# A nanobody against a Megasphaera single-stranded DNA-binding protein

An exposed leucine on a short helix marks this site on the single-stranded DNA-binding protein of Megasphaera. Acidic residues share that helix, a strand bearing a methionine runs nearby, and a C-terminal helix adds aromatic and basic side chains. All structures and outcomes here are model predictions, and none has been tested by experiment.

Target sequence: MNLCFISGNLGDDPRNSMTTNGQSVTRFSLASKKKYIDSNGETKEITNWHRIIAWNSLADDATLLSKGDYVEVKGAESTHSYEKDGEKKYITEIVAASITVPLGYFRNKQER

Starting nanobody sequence: EVQLVESGGGLVQAGGSLRLSCVASGIILEDYQMAWYRQPPGNERDWVATIYGERRKAADSVKGRFTVSRDNAKNTLYLQMNSLEPEDTATYYCWDAKNRIWGQGTLVTVSS

Predicted starting complex, target first:
């Protein structure tokens, strides 16, 4: 089982391109926040950053998103490697199966 | 049969302007998510701008300089390009996201 469920705000505007095989690909970062209470009883917040990749029709839809938009992403982790200066490096992305905008987001975009 | 035909490309000096056109047949542009992409020599096709209904989005690299628009009566998509830079040199393509159809492309060359 490889299932990720991440909600949060876009850290940047989406970047889209078409591969040589004609597949649409869109990438953006998503900031998820978690609150916890520290040893002094104070509420603290940690931000986790996620790299989201979407393909084809979902990638095309994702181009309509903007930095700061709140979304829910369901997908799977995918890690691939590359070489830099003779060293093998790894990058993990979440391959989105769906991107959902909660109803509250719609209300904010329709503000008067 | 859906066809997209781009025009308006050419040679222009840096700082100049061009307007690209994409005439569509076989679809009604108003109902579709339409986009402009560009392909610099030896590279993938990069997203430039998208229009869907009243929503318009542009890539960070062209924000404030390029504007996508649509004339529903002429069933034509436009890309107004201002303050052109040599890095904007590419073949520009019109894209229909629903039918996944490209136009033939129009070459834009920006000389320094």
């Amino acid at each position: 089982m490889n299932l990720c469920f991440i909600s949060g705000n876009l850290g940047d505007d989406p970047r889209n391109s078409m591969t040589t095989n004609g597949q649409s690909v869109t990438r953006f970062s998503l900031a998820s926040k978690k609150k916890y209470i520290d040893s002094n009883g104070e509420t603290k917040e940690i931000t986790n950053w996620h790299r989201i990749i979407a393909w084809n029709s979902l990638a095309d839809d994702a181009t309509l998103l903007s930095k700061g938009d709140y979304v829910e992403v369901k997908g799977a982790e995918s890690t691939h490697s590359y070489e830099k200066d003779g060293e093998k490096k790894y990058i993990t992305e979440i391959v989105a199966a769906s991107i959902t905008v909660p109803l509250g987001y719609f209300r904010n975009k329709q503000e008067r | 049969e859906v066809q997209l035909v781009e025009s308006g490309g050419g040679l222009v000096q840096a700082g100049g302007s061009l307007r690209l056109s994409c005439v569509a047949s076989g679809i009604i542009l108003e109902d579709y998510q339409m986009a402009w992409y560009r392909q610099p020599p030896g590279n993938e096709r990069d997203w430039v701008a998208t229009i869907y209904g009243e929503r318009r989005k542009a890539a960070d690299s062209v924000k404030g300089r390029f504007t996508v628009s649509r004339d529903n009566a002429k069933n034509t998509l436009y890309l107004q390009m201002n303050s052109l830079e040599p890095e904007d040199t590419a073949t520009y393509y019109c894209w229909d996201a629903k039918n996944r159809i490209w136009g033939q492309g129009t070459l834009v060359t920006v000389s320094s």

Numbering is sequential along each chain and follows no antibody scheme. Replacements are always in the binder, and each design is built on and compared with the running best, initially the starting nanobody.

## CDR3 and CDR2 along the central helix

With R100G, predicted binding comes out weaker than for the running best. In CDR3, R100 forms a salt bridge with target D60 and a hydrogen bond to the backbone of target G22. Glycine can replace neither side-chain interaction, which may be why the model finds no reliable pose.

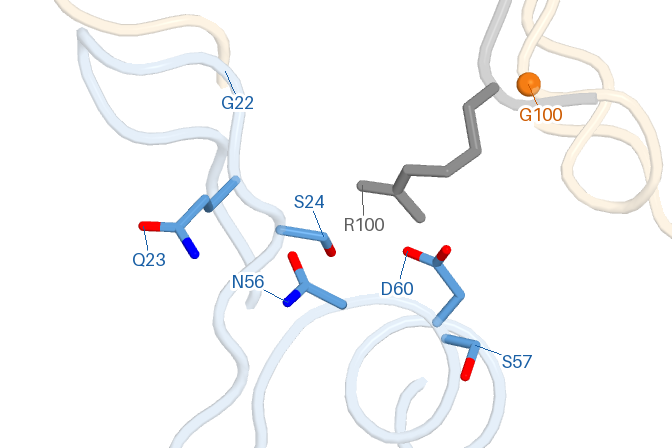
R100G is shown near target G22 and D60, with the old side chain gray, the new one orange and target residues blue. In every panel, a dashed line is a polar contact in that particular model; the text goes by what most predictions agree on, which may be fewer bonds.

Carrying T50A+Y52L+K57S+A97S, the binder is predicted to bind about as before. In CDR2, A50 stays marginal and L52 takes over the tyrosine's packing against target L64. S57 trades the lysine's hydrogen bonds to target L65 and S66 for one to the target T63 backbone. In CDR3, S97 still rests against target D60, although R100 loses its salt bridge. The packing around target L64 survives, but the replacements are not kept.

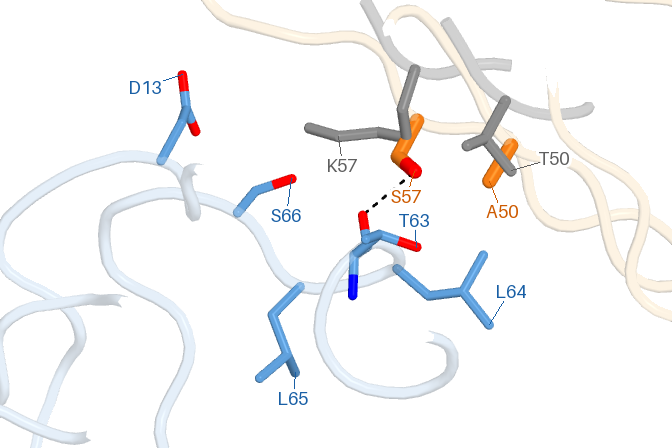
K57S and T50A are shown beside target T63, L64, L65 and S66.

If Q33L+E54W+K57N is introduced, the prediction is a large improvement. In CDR1, L33 gives up the glutamine's hydrogen bonds to target D60 and T63 and instead lies against target D60. The short amide of N57 bonds to the backbone of target T63 and L65, while binder T50 gains a hydrogen bond to target T63 and packing against L64. W54, like the glutamate before it, has no stable contact. CDR2 seems to sit more closely on the helix, though no single replacement can be credited. This design becomes the running best.

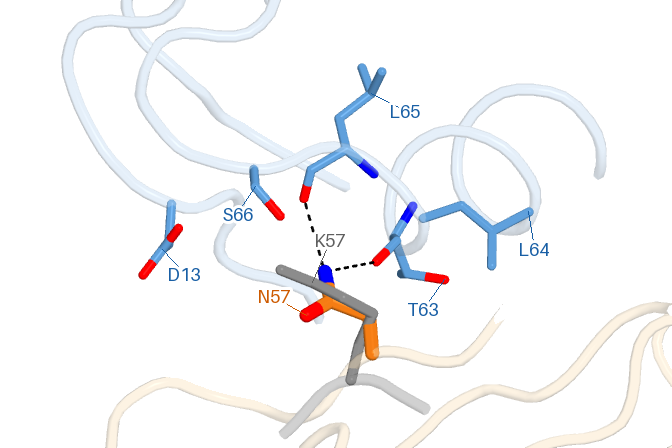
K57N is shown beside target T63, L64, L65 and S66.

T50I sends predicted affinity sharply down, and no credible pose remains. Isoleucine removes the hydroxyl that bonds to target T63 and adds bulk beside target L64. Since alanine was tolerated here in an earlier combination, crowding may matter as much as the lost bond.

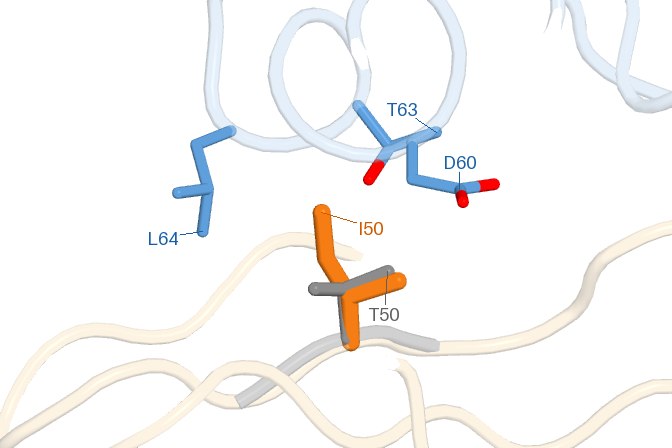
T50I is laid onto the earlier design's pose, near target D60, T63 and L64.

## The CDR2 tip and the C-terminal helix

With R55L applied, binding is predicted to be enhanced. The arginine only grazes target L64, Y105, F106 and R112, whereas leucine packs against target L64 and K109. A nonpolar side chain plausibly suits the leucine and the hydrocarbon stem of the lysine, and it removes a positive charge from a basic neighborhood. R55L joins the running best.

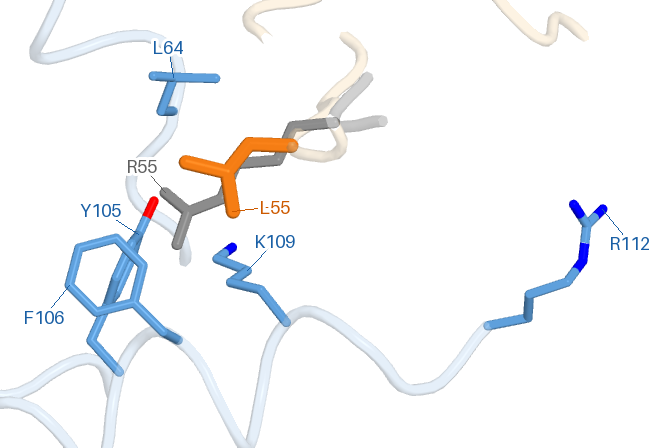
R55L is shown among target L64, Y105, F106, K109 and R112.

With W54E+L55R+A58Y, modelled binding comes out far weaker. In the running best, W54 now lies against target F106, K109 and Q110; glutamate holds none of these contacts. R55 merely brushes target L64, and position 58 has no lasting contact with either side chain. The likely cost is the loss of nonpolar cover on the C-terminal helix.

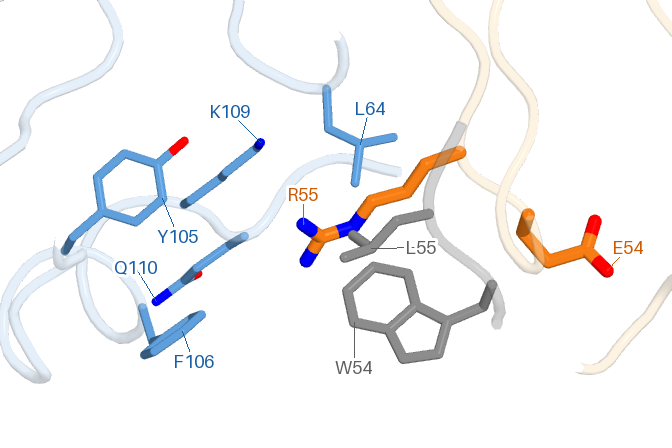
L55R and W54E are shown near target L64, F106, K109 and Q110.

Given R56D+N57W+R100S, the binder is expected to bind much less readily, and its pose is unresolved. R56 has only glancing contacts, but tryptophan replaces the compact N57 amide that bonds to the target backbone. Serine is also probably too short to reach target G22 as R100 does. The individual effects cannot be separated.

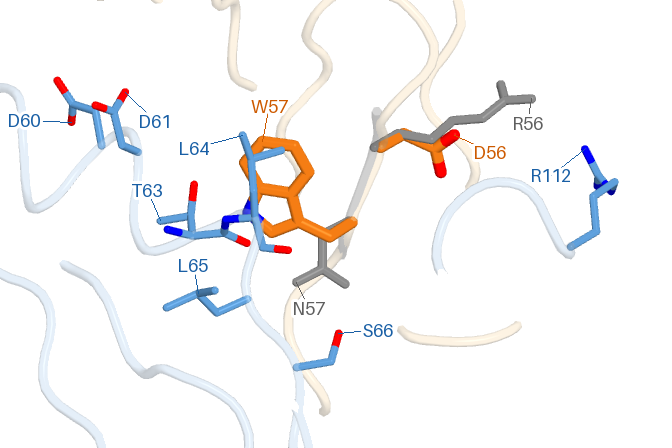
N57W and R56D are laid onto the earlier design's pose, near target T63, L64, L65 and R112.

## The acidic patch and the adjoining helix face

If Y52R+R56S+W95Y+A97S is introduced, predicted binding improves. R52 exchanges the tyrosine's packing on target L64 for a salt bridge with target D61, while S56 remains peripheral. In CDR3, Y95 keeps the tryptophan's contact with target M18 and adds packing and a hydrogen bond to target D60, to which S97 also bonds. Binder L33 gains contact with target D61, although framework residues R45 and W47 lose their backbone bonds to target M18 and N16.

A positive charge and hydroxyl donors complement the aspartates, which plausibly outweighs those losses. A97S also appeared in an earlier design that brought no gain, so its own contribution is uncertain. All four replacements enter the running best.

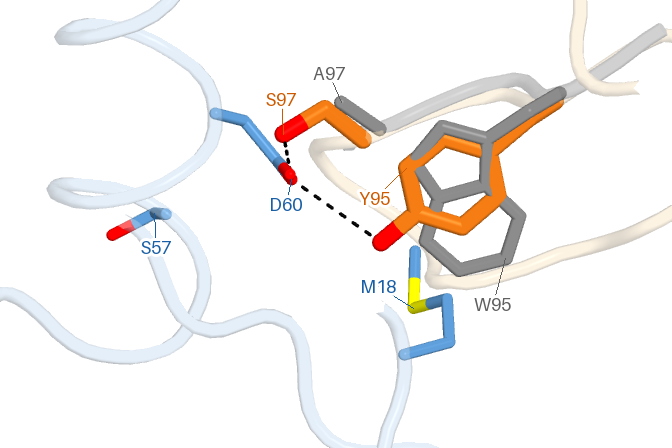
W95Y and A97S are shown beside target M18, S57 and D60.

T50Y+L55I+S56R lowers predicted affinity steeply, and the binder adopts a different pose. Y50 lies against target N16 and T63, without the threonine's hydrogen bond. Where L55 now packs against target F106 and K109, I55 only skims T63, and R56 finds no steady partner. A large ring at position 50 may displace the binder, although this design does not isolate it.

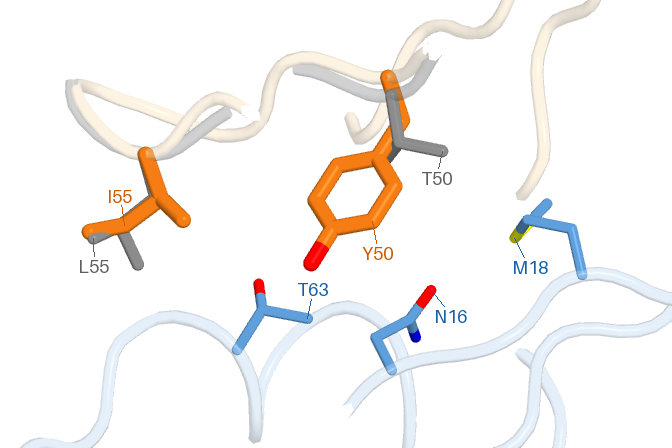
T50Y and L55I are shown near target N16, M18 and T63, with the old binder laid onto the new pose.

With L55I+N57D+Y95R+R100K applied, expected binding is greatly reduced, and the model cannot place the binder reliably. Aspartate at 57 lacks the amide's ability to donate hydrogen bonds to backbone carbonyls. R95 removes the ring that covers target M18, and K100 lacks the guanidinium of R100, which in the running best bonds to target G22 and N56. Any of these could contribute.

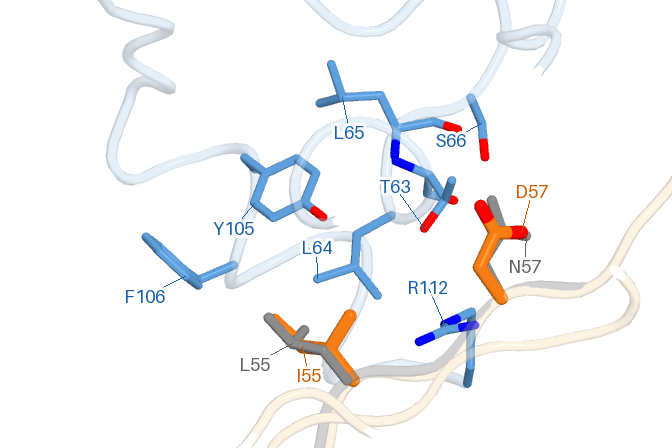
N57D and L55I are laid onto the earlier design's pose, near target T63, L64, L65 and F106.

## Contacts at the two ends of the site

With L55E+S56Y+R100M, computed binding comes out far weaker than for the running best. E55 only grazes target L64 and F106, Y56 stays marginal, and M100 brushes target G22 without the arginine's hydrogen bonds. Binder W54 also loses target K109, and Y95 no longer packs against target D60. Both ends appear to loosen, with a charge introduced at a nonpolar contact and removed from a polar one.

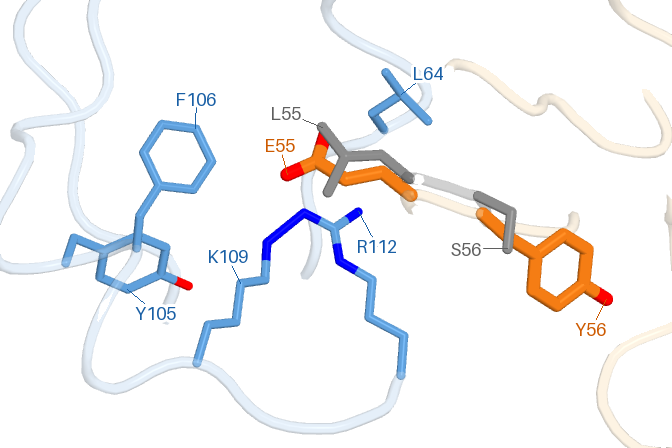
L55E and S56Y are shown near target L64, Y105, F106 and K109.

Bearing L55T alone, the binder is predicted to bind far less readily. Threonine makes no persistent contact and the pose shifts, separating W54 from target F106 and K109 and L33 from target D61. This smaller, more polar side chain probably cannot fill the space that leucine occupies, and the effect spreads to other contacts.

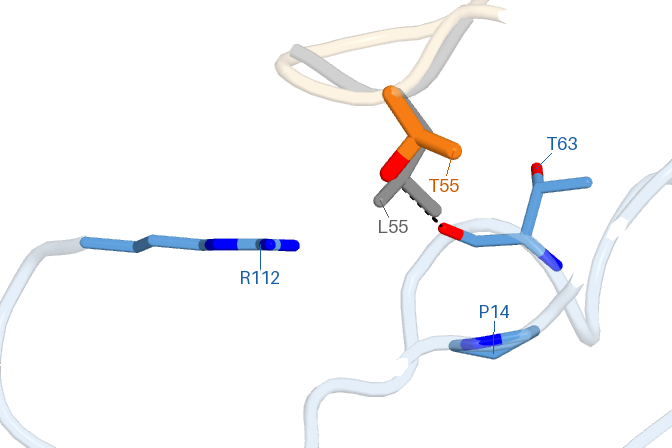
L55T is shown with target P14, T63 and R112, with the old binder laid onto the new pose.

If L33F+S56D+Y95A+R100Y is introduced, the model predicts severe impairment and yields no dependable pose. F33 adds bulk where leucine meets target D60 and D61, and D56 adds charge at the periphery. A95 removes the ring and hydroxyl that engage target M18 and D60, while Y100 replaces the arginine bonded to target G22 and N56. Much of the support around the acidic patch is probably lost at once.

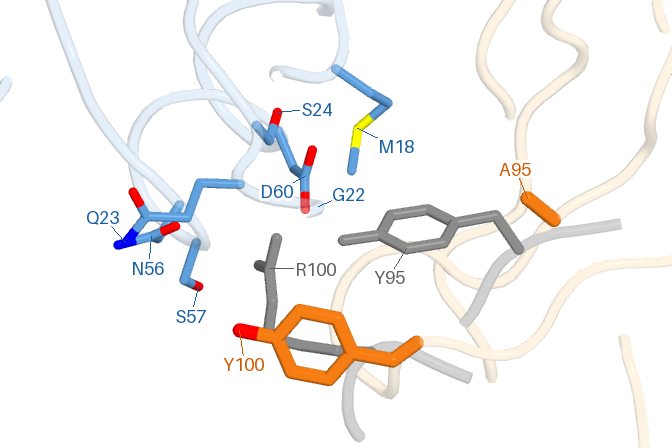
R100Y and Y95A are shown near target M18, G22, N56 and D60.

L55W moves predicted affinity down. The indole reaches widely, packing against target L64, L65, V101, F106 and K109 and bonding to the L64 backbone, and binder N57 gains a hydrogen bond to target S66. However, neighboring W54 loses target F106 and K109. The larger residue seems to make its contacts at its neighbor's expense.

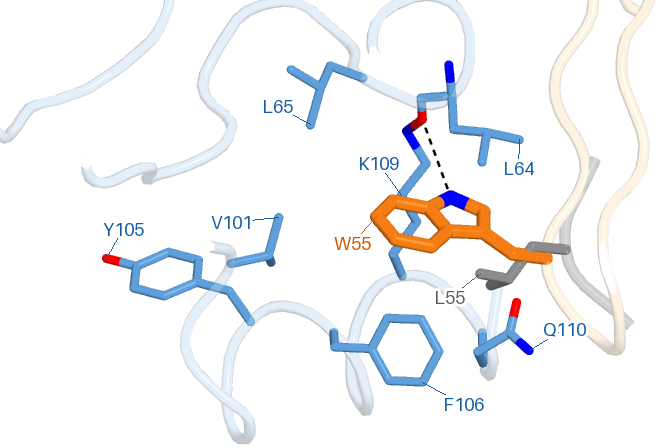
L55W is shown among target L64, L65, V101, F106 and K109.

## The CDR2 loop and CDR3 position 97

With S56V+N57L+S97A applied, predicted binding is much reduced, with no well-defined pose. All three replacements exchange polar side chains for nonpolar ones. S56 contributes little direct contact, but L57 cannot reproduce the bonds to the backbone of target T63 and L65, nor A97 the bond to target D60. Alanine at 97 served in earlier designs, which makes position 57 the likelier cause.

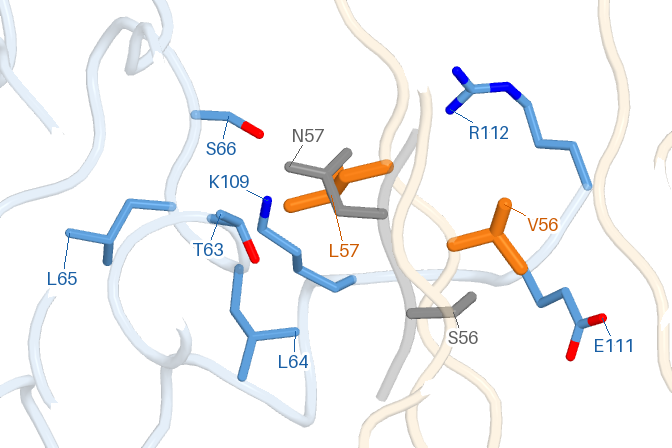
N57L and S56V are laid out near target T63, L64, L65 and S66.

With W54Q+S56Q+N57T+S97V, modelled binding comes out far weaker, again without a trustworthy pose. Q54 removes the aromatic surface lying on the C-terminal helix, and Q56 lengthens a peripheral residue. T57 loses the backbone-binding amide, while V97 puts a branched hydrocarbon where a hydroxyl meets target D60. Blame cannot be assigned to any one change.

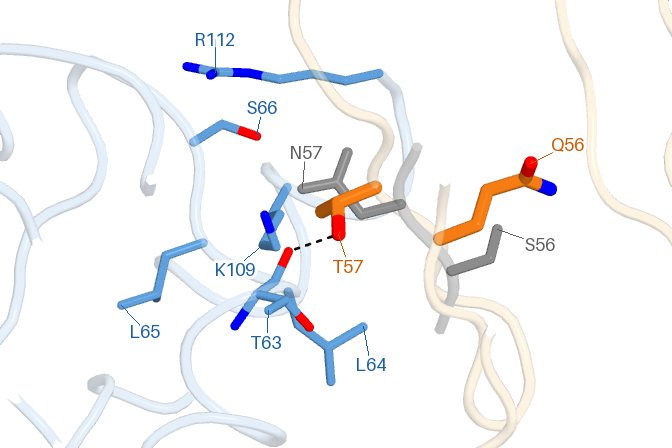
N57T and S56Q are shown near target T63, L64, L65 and S66.

Carrying R52S+L55M+N57S, the binder is expected to bind much less readily. S52 touches target L64 but gives up the salt bridge with D61. M55 also settles against target L64, away from F106 and K109, and W54 loses target K109. S57 keeps the bond to the target T63 backbone but not to L65. Contacts gather around the central leucine, apparently without compensating for those lost on either side.

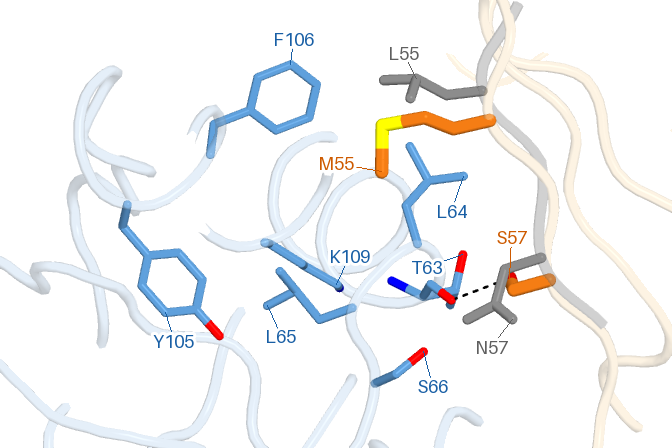
N57S and L55M are shown near target T63, L64, L65, F106 and K109.

If S97I is introduced, the predicted result is a large impairment, and the pose becomes indeterminate. Isoleucine removes the hydrogen bond to target D60 and brings a bulky nonpolar group against its carboxylate. Because alanine also lacks the hydroxyl yet supported earlier poses, size is the more plausible problem.

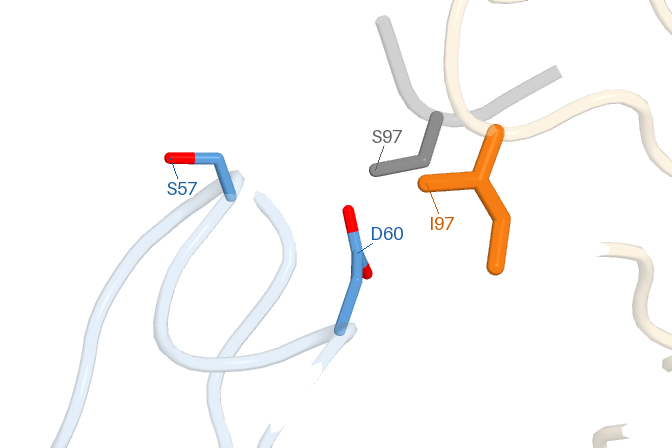
S97I is shown beside target S57 and D60.

L55I leaves predicted affinity about level. Isoleucine keeps the leucine's packing against target F106 and K109 and also contacts Y105, so a branched hydrocarbon of this size appears sufficient. The earlier losses involving L55I therefore probably owe more to the accompanying replacements. The running best retains leucine.

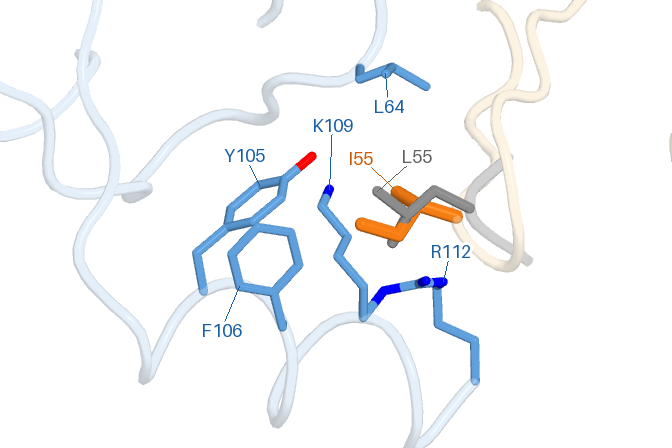
L55I is shown among target L64, Y105, F106 and K109.

## The complete interface

The best design overall combines Q33L+E54W+K57N, R55L and Y52R+R56S+W95Y+A97S. It is predicted to bind far better than the starting nanobody, and its interface is modelled with confidence.

Final nanobody sequence: EVQLVESGGGLVQAGGSLRLSCVASGIILEDYLMAWYRQPPGNERDWVATIRGWLSNAADSVKGRFTVSRDNAKNTLYLQMNSLEPEDTATYYCYDSKNRIWGQGTLVTVSS

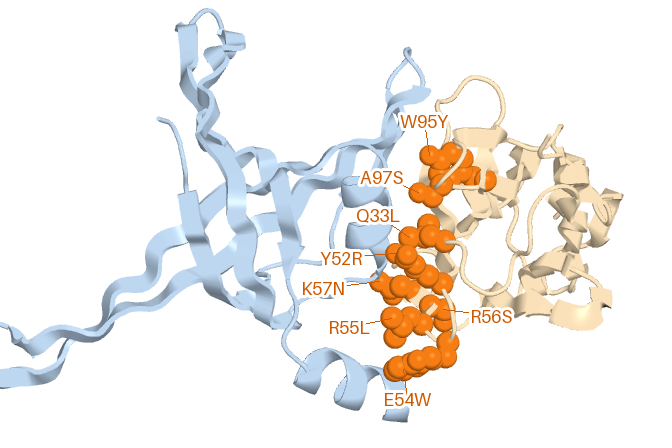
The whole final complex shows the target in pale blue, the binder in pale orange and the side chains that differ from the start as orange spheres.

On the target's central helix, the predictions favor compact polar residues: binder T50 against target T63 and L64, and N57 against the backbone of T63 and L65. Target D60 and D61 are best served by binder R52, the hydroxyls of Y95 and S97, and packing from L33, although these were gained in combinations. Binder R100 supplies hydrogen bonds to target G22 and N56.

Around target F106 and K109, the predictions favor tryptophan at binder position 54 beside leucine or isoleucine at 55. Target M18 is covered by binder Y37, Y95 and W102. Among the framework contacts, which were never varied, Y37 and W47 meet target N16 and K63 pairs with target D13. Binder positions 56 and 58 make little direct contact.

The predictions argue against bulky side chains at binder positions 50 and 97, against stripping the side chain from R100, and against a charged, small polar or oversized residue at 55. Replacing W54 or N57 also appears costly, though that evidence comes only from combined replacements.